# Changing a minibinder against a Gymnopilus junonius lectin domain protein

The target is the ricin B lectin domain-containing protein from Gymnopilus junonius.

Target sequence: MSGSNNNNKLFRDIKIIHSVAYSDQVVDLDAIGLTKVQGYHLGHEDPAKGNNNQHWRVDPILPSQDSNLFTLYNVRGNSYAGFEGDANNGKAIQDSLTPTVFEITPKSQGASQYIIKVPHTSSALVLDNGNNGTEIKLAGLNHNDAKQQWTFEDL

Starting binder sequence: MEEKLLDILLKKHKKGPKKQVKVLIELSRGNFSKENEETFKKEYEKIPEEDKPDVMEIYNFLKKEAEK

Predicted starting complex, target first:
Amino acid sequence: MSGSNNNNKLFRDIKIIHSVAYSDQVVDLDAIGLTKVQGYHLGHEDPAKGNNNQHWRVDPILPSQDSNLFTLYNVRGNSYAGFEGDANNGKAIQDSLTPTVFEITPKSQGASQYIIKVPHTSSALVLDNGNNGTEIKLAGLNHNDAKQQWTFEDL
Amino acid sequence: MEEKLLDILLKKHKKGPKKQVKVLIELSRGNFSKENEETFKKEYEKIPEEDKPDVMEIYNFLKKEAEK
């Protein structure tokens, strides 16, 4: 994501999703149990050689359209990042066989940092600290909070 | 069409058959396998009658897109 809001660049490429607030942390599906979606340090200096529980396919919900609406598929879990029930703040993100649709947009026009939120809500993904194993959860949207900002690296 | 699909997916995510959400996502990606079509048909019969026209419109759109 080289600073462009070109959503076609997200389609079908496997990504490493980096926390802006905590530069050594990526979005990780806990390899034990394959349920908790968490922050964790990058497992290998070459992400392509690392554990695939940090590999996410970011797919638009309509692949023939330019779209800000995606699902987040985890390669290791063969499942999706999501949650059950209502999009309440504090809701932990877990793997799920039922895809959750997220709206993924730059934090501001032209930015390379993205907000990942539940469409039609003010609930965005947050990583609250940089300790390995910290759960990723929903929080009240704040475009200026680096804890809610993410970058996407092609694998 | 995207907003109509989104509205259906969000509605079913909160209430309704979760398998319908999954199969609609699979179909939206062009995955019209025999299994996915059978699942769609089965889950379609379980939805409220008021939702059926929109869901069928989405299905027909997705099927037409997949044939391109």

None of these binders has been made or assayed, so every structure and binding effect is a computed prediction.

Design 1. Judged against the starting binder, L10G, K14A, R29K and L62Y together confer diminished predicted binding. Originally, binder L10 rests on target H120, while binder R29 forms a salt bridge with target D59 and hydrogen bonds with target T71 and Y80. Binder K14 and L62 only graze the target. The variant cannot be placed reliably, so no single change can be blamed. The starting binder remains the incumbent, the best design so far.

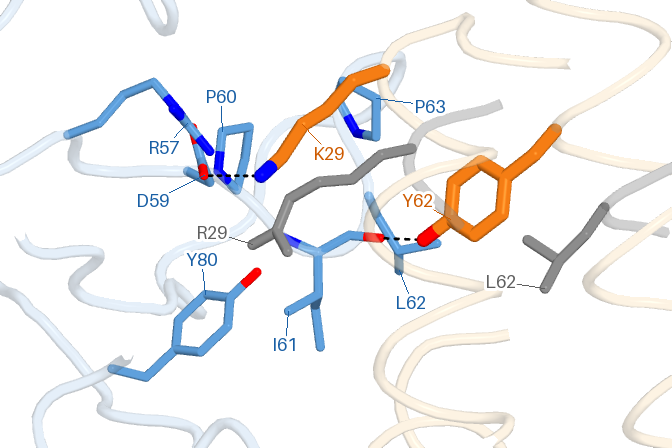
R29K and L62Y near target D59, L62 and Y80, with old side chains gray, new ones orange and target residues blue. Each close-up shows one of several predicted models, with close polar atoms joined by dashes; only those that persist from model to model count as bonds in the text.

Design 2. The pair V21A and K22N is predicted, relative to the incumbent, to be neutral for binding. Alanine gives up the valine's contact with target T98, and asparagine only brushes target P99, where lysine packed. Other contacts shift too, with binder L9 reaching target I61 and binder K12 reaching target T98 and P99, which may offset the losses. Neither change is kept.

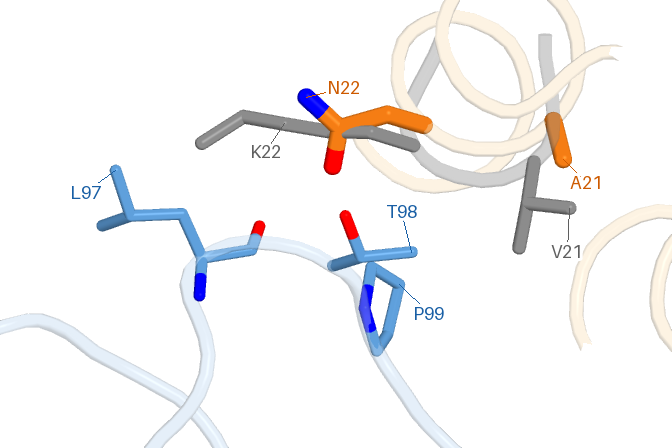
V21A and K22N beside target L97, T98 and P99.

Design 3. With K19I in place, the binder is predicted to outbind the incumbent. Neither side chain holds a stable contact with the target, so the effect is probably indirect. Binder K12 gains hydrogen bonds to target T98 and T100, binder H13 moves its hydrogen bond from target T100 to the G85 backbone, and binder K18 leaves target T98. K19I is carried forward.

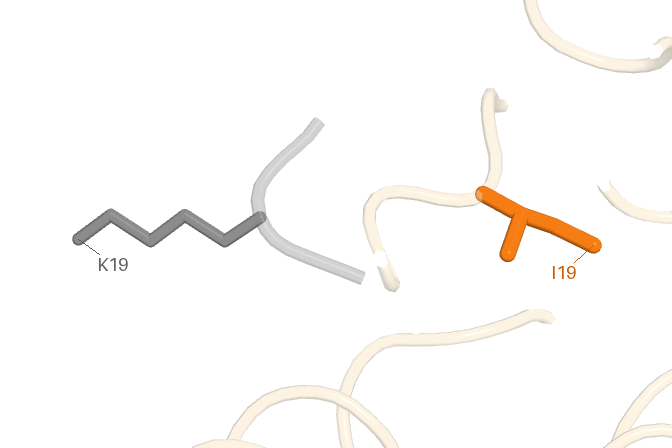
K19I, with the old binder laid onto the new pose and no target residue close enough to draw.

Design 4. Judged against the incumbent, R29Q confers greatly diminished predicted binding. The arginine pairs with target D59, despite lying near the positive target residues R12 and R57. Glutamine can hydrogen bond but carries no charge, and the variant finds no dependable pose. This version of the binder may rely on the salt bridge, and the change is dropped.

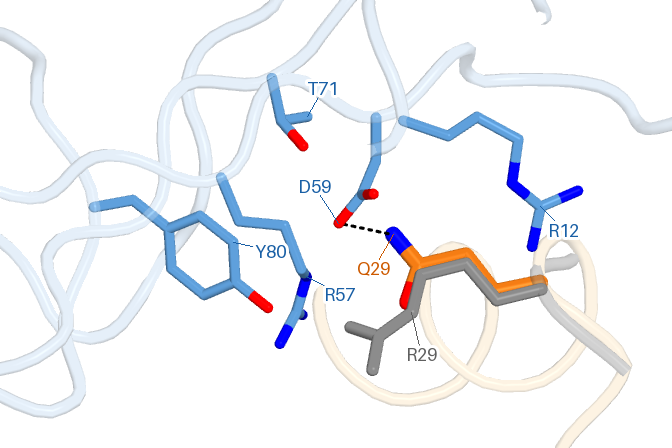
R29Q among target R12, R57, D59, T71 and Y80.

Design 5. H13K is expected, relative to the incumbent, to be strongly detrimental to binding. The histidine lies against target F83 and hydrogen bonds to the target G85 backbone. With lysine, the binder's placement becomes uncertain. Adding a positive charge beside binder K12, which pairs with target E84, might disturb the local polar contacts. The incumbent stays.

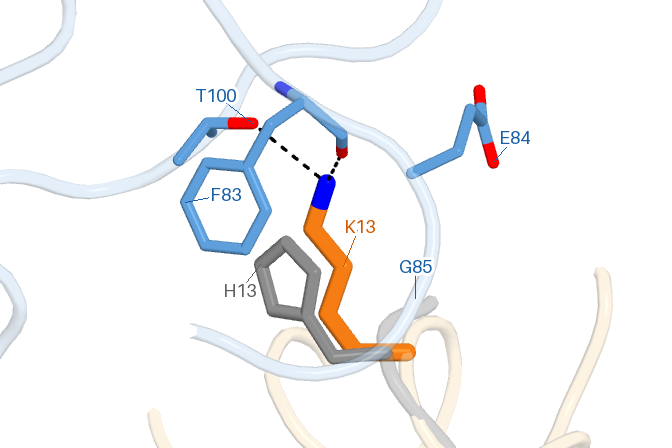
H13K beside target F83, E84, G85 and T100.

Design 6. With E2R, L6F, K12R and R29Y in place, the binder is predicted to fall far short of the incumbent. All four original residues are engaged: binder E2 with target S67, binder L6 with the nonpolar target residues L69, V101 and P119, and binder K12 and R29 with target E84 and D59 respectively. No trustworthy complex emerges to separate the effects of altered charge and added bulk, and the set is discarded.

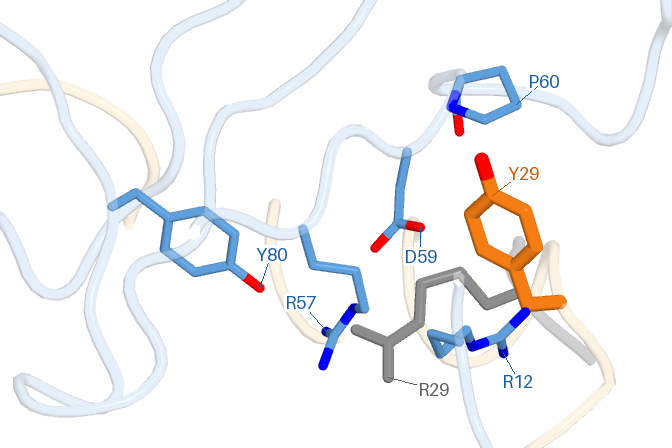
R29Y near target R12, R57, D59 and Y80, with the variant laid onto the earlier design's pose.

Design 7. Judged against the incumbent, R29V confers weaker computed binding. Valine is short and nonpolar, so it cannot reproduce the arginine's salt bridge to target D59 or offer side-chain hydrogen bonds in its place. That is a plausible cause, although the variant has no settled pose to confirm it. The change is not kept.

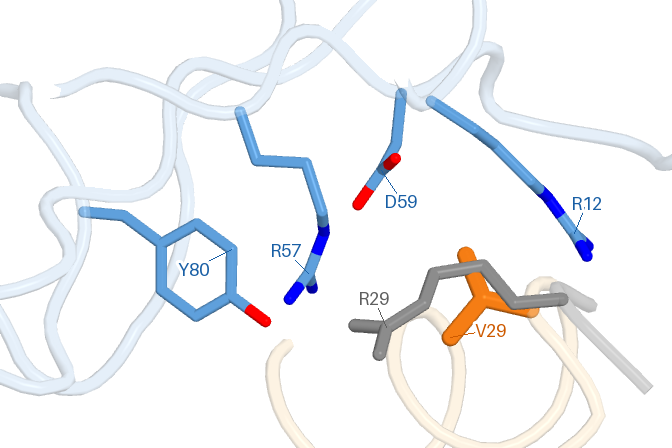
R29V near target R12, R57, D59 and Y80.

Design 8. The pair E2F and F61D is predicted to be highly detrimental to binding relative to the incumbent. Binder E2 lies along target I61, L62 and L69 and makes a hydrogen bond to target S67 that phenylalanine's side chain cannot supply. F61D puts a charge where the binder lightly met nonpolar target L62. Either could hurt, but the new binding geometry is unresolved. Both are dropped.

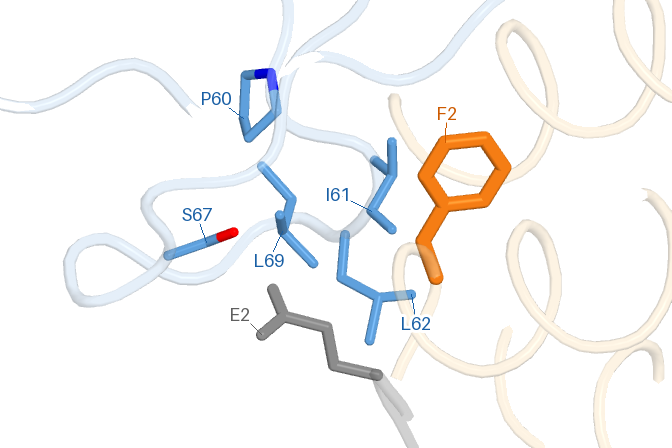
E2F near target I61, L62, S67 and L69, with the variant laid onto the earlier design's pose.

Design 9. With P17L in place, the modelled binder appears to outbind the incumbent. This loop position makes no lasting target contact before or after. Removing proline's backbone constraint may let the flanking helices settle differently: binder K12 trades a hydrogen bond to the target T98 backbone for one to the target F83 backbone, and binder K22 reaches target L97, although binder H13 and I25 lose some packing. P17L is carried forward with K19I.

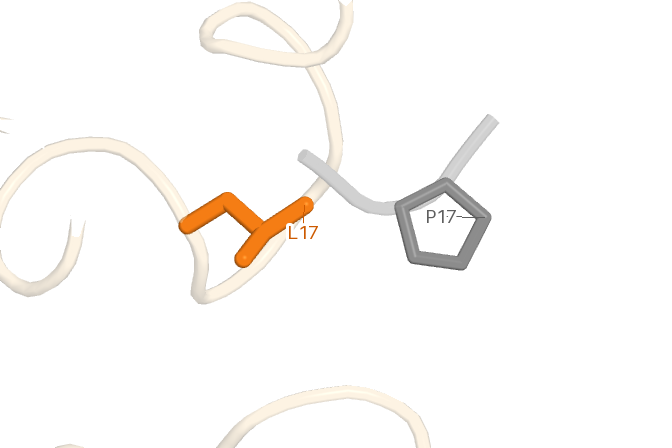
P17L, with the old binder laid onto the new pose and no target residue near enough to draw.

Design 10. Judged against this new incumbent, H13K again confers much weaker predicted binding. Here the histidine has no persistent contact, whereas lysine packs against target F83 and hydrogen bonds to its backbone. However, binder K12 loses its own bond to that backbone, and binder V21 leaves target P99. The adjacent lysines may compete for one site, so a new contact need not be a net gain. H13 stays.

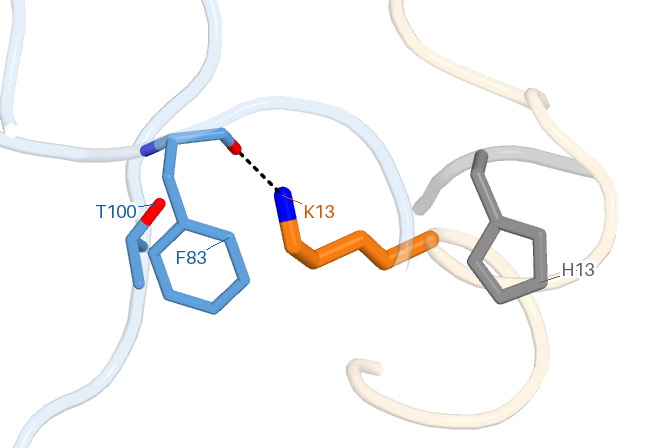
H13K beside target F83 and T100.

Design 11. V21W is expected, relative to the incumbent, to be severely detrimental to binding. The valine, on helix 2, sits against target P99, and the tryptophan variant cannot be positioned with confidence. Since alanine is tolerated here in design 2, the likely problem is too little room for a large ring. V21 is retained.

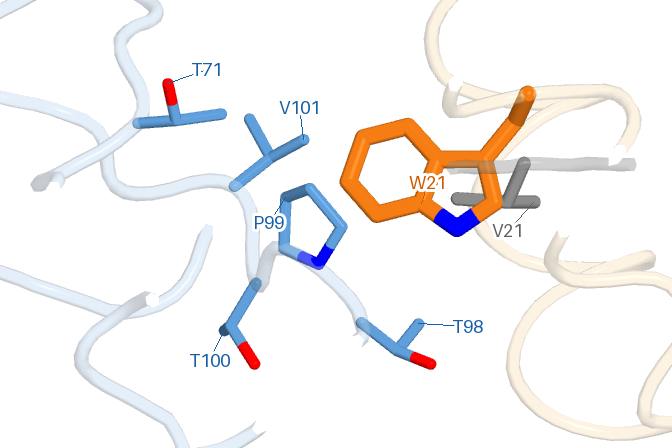
V21W near target T98, P99, T100 and V101.

Design 12. With K12F and R29Q in place, the binder is predicted to outbind the incumbent. Phenylalanine surrenders the lysine's hydrogen bonds to target F83 and T100 and finds no steady partner. Glutamine loses the salt bridge to target D59, but keeps a hydrogen bond to target T71, adds one to the target P60 backbone and packs against target I61. It also removes a positive charge near target R57, while binder L6 and L10 gain contact with target H120. Given design 4, the effect of R29Q seems to depend on the surrounding sequence, and neither change can be credited alone. Both are carried forward.

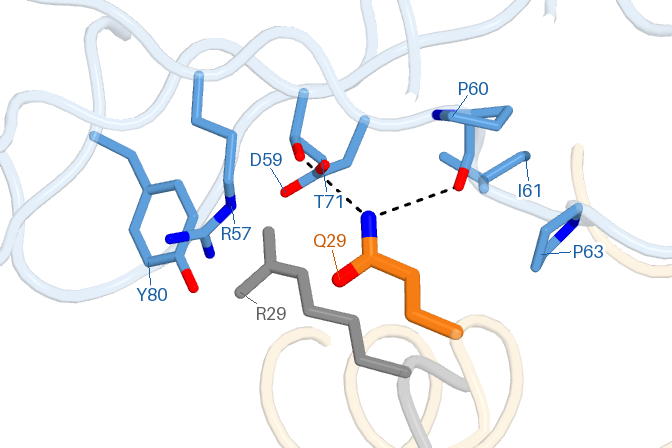
R29Q among target R57, D59, P60, I61 and T71.

Design 13. Judged against the incumbent, I25V confers essentially no change in predicted binding. The smaller side chain still covers target P99 but no longer reaches target T71, and binder H13 loses its bond to target G85. Those lost contacts therefore seem dispensable here. The incumbent keeps I25.

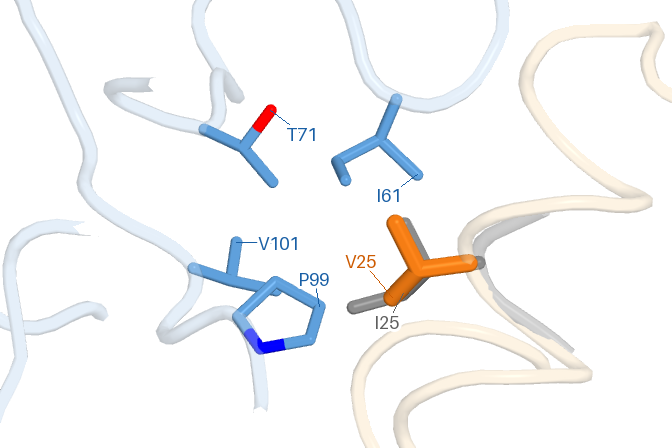
I25V near target I61, T71, P99 and V101.

Design 14. H13K is now predicted to be neutral for binding relative to the incumbent. Lysine exchanges the histidine's contacts with target F83 and G85 for hydrogen bonds to the target F83 backbone and target T100. Binder position 12 is no longer lysine, which fits the idea that neighbouring lysines interfered in designs 5 and 10, although position 29 also differs. The change is not adopted.

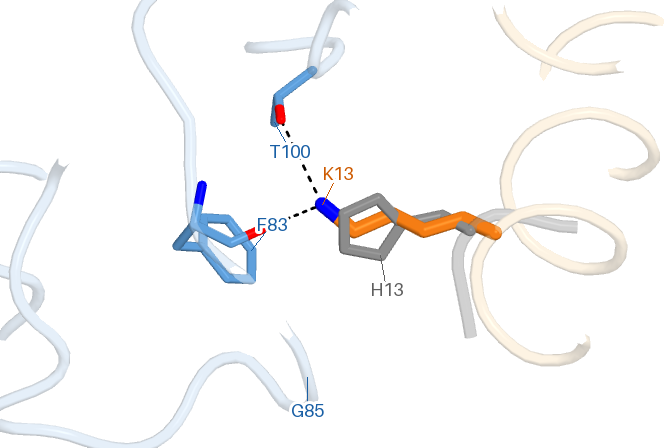
H13K beside target F83, G85 and T100.

Design 15. With E2R, K18L, K22L and I25T in place, the modelled binder appears to match the incumbent. Binder R2 gains a salt bridge to target E103, while binder L18 loses the lysine's salt bridge to target E84 but stays on target T98. Binder L22 trades a hydrogen bond to target L97 for packing against target Y80, and both it and binder T25 touch target P99. Gains and losses may cancel, and the incumbent stands.

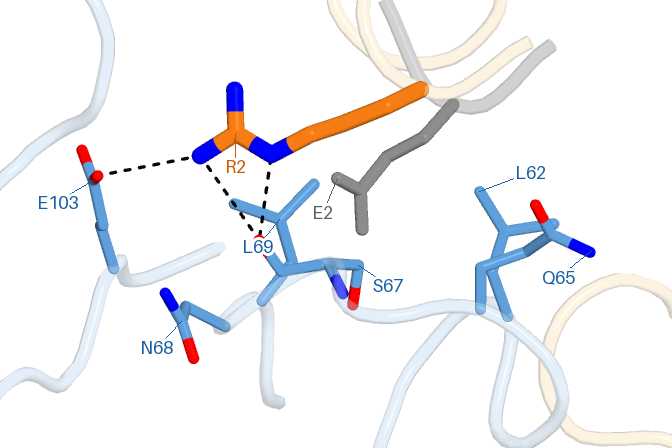
E2R near target S67, L69 and E103.

Design 16. Judged against the incumbent, L9M confers sharply diminished predicted binding. The leucine, on helix 1, only skims target I61 and V101, whereas methionine packs against target V101. Elsewhere, packing increases, but binder H13 and K22 lose hydrogen bonds to the target backbone. These contacts do not readily explain so large a drop. L9 stays.

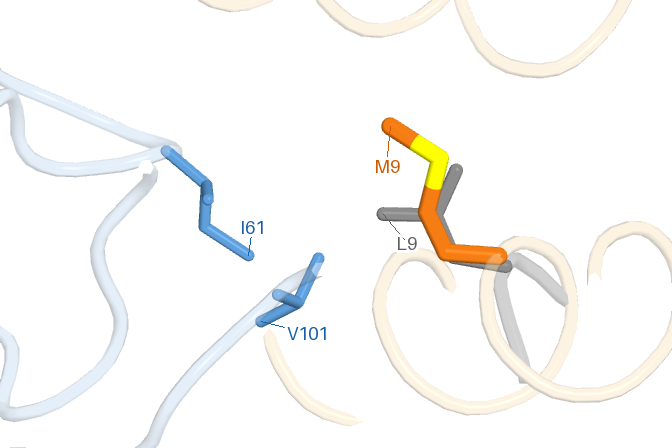
L9M beside target I61 and V101.

Design 17. The combination of D7N, H13K, I25V and E26Q is predicted, relative to the incumbent, to be beneficial for binding. Binder Q26 hydrogen bonds to target Y80, which the glutamate hardly reached. Binder K13 bonds to the target F83 backbone, binder V25 stays on target P99, and binder N7, like the aspartate, merely grazes target H120. H13K and I25V are each neutral alone, making E26Q a plausible contributor, but D7N or a joint effect cannot be excluded. All four are carried forward.

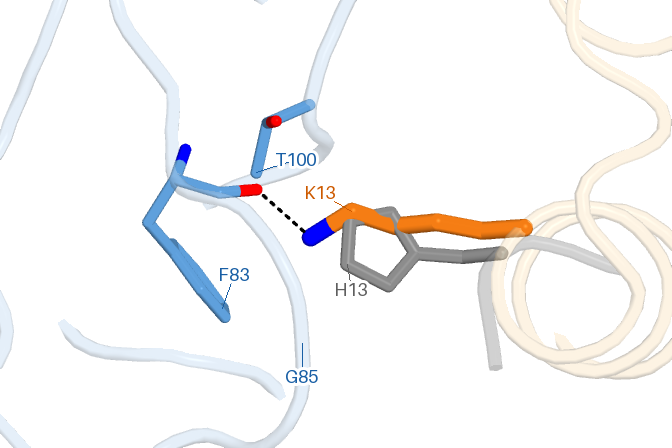
H13K with target F83, G85 and T100.

Design 18. With L9W in place, the binder is predicted to underperform the incumbent by a wide margin. Tryptophan replaces light contact with target I61 and V101 by packing against target T100 and V101 and hydrogen bonding to the target P99 backbone. The added contacts leave the loss unexplained, though this result and L9M together suggest that leucine's shape suits the position. The change is rejected.

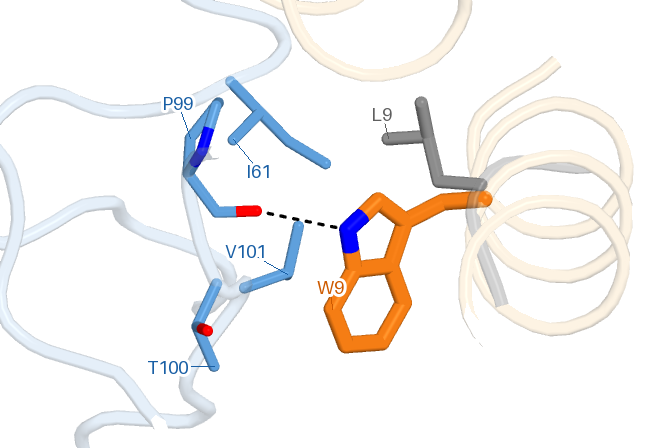
L9W near target I61, P99, T100 and V101.

Design 19. Judged against the incumbent, E3Q and L6G confer far weaker computed binding. Glutamine loses the glutamate's hydrogen bond to target H120. Glycine abandons the leucine's packing against target L69, V101, P119 and H120, and may also destabilize helix 1. Lost nonpolar packing is a likely cause, although the changes are not separated. New hydrogen bonds from binder E2 and N7 apparently do not compensate, and neither change is kept.

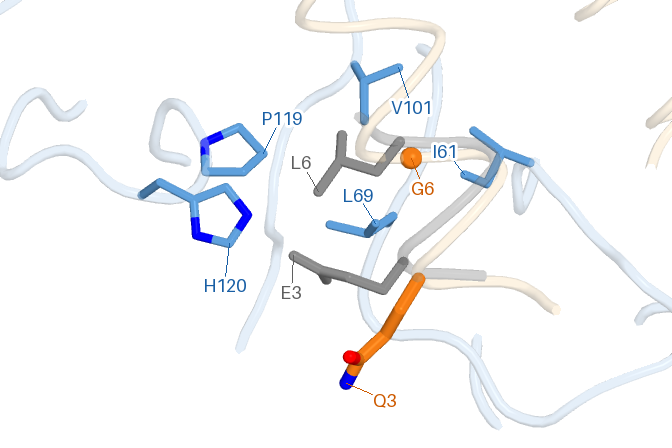
E3Q and L6G near target L69, V101, P119 and H120.

The best overall is design 17, which is predicted to bind far better than the start and has a confidently modelled interface. It carries D7N, K12F, H13K, P17L, K19I, I25V, E26Q and R29Q.

Final binder sequence: MEEKLLNILLKFKKKGLKIQVKVLVQLSQGNFSKENEETFKKEYEKIPEEDKPDVMEIYNFLKKEAEK

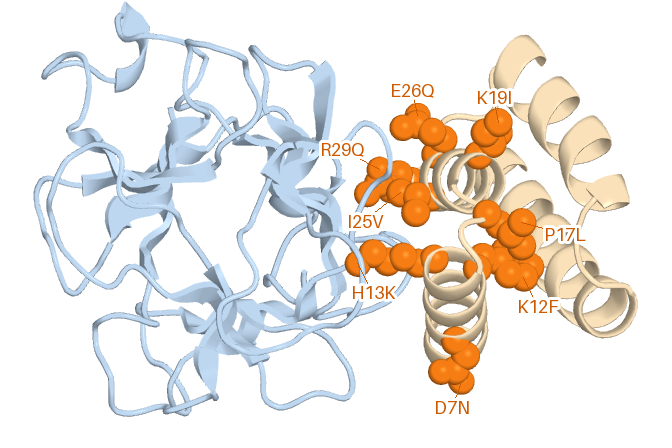
The whole final complex, with the target pale blue, the binder pale orange and side chains that differ from the start as orange spheres.

The predictions favor a binder that covers this target's nonpolar loop residues with moderately sized side chains and surrounds them with hydrogen bonds. On helix 1, that means leucine at position 5 against target I61 and at position 6 against target L69, V101, P119 and H120. Glutamates at positions 2 and 3 bond to target S67 and H120, and lysine at 13 reaches the target F83 backbone.

On helix 2, the predictions favor compact side chains at 21 and 25 against target T98 and P99, with binder K18 pairing with target E84. Neutral polar residues at 26, 28 and 29 bond to target Y80, T71 and the backbone from D59 to I61, though glutamine at 29 succeeds only in designs that also carry K12F and P17L. From helix 4, binder F61 covers target L62 and binder E65 bonds to target S64. Leucine at 17 and isoleucine at 19 are favored despite making no steady target contact.

The predictions argue against tryptophan at 21, methionine or tryptophan at 9, valine at 29, and lysines at both 12 and 13. Replacing binder L6 or F61 also looks unfavorable, although that evidence comes only from combined changes.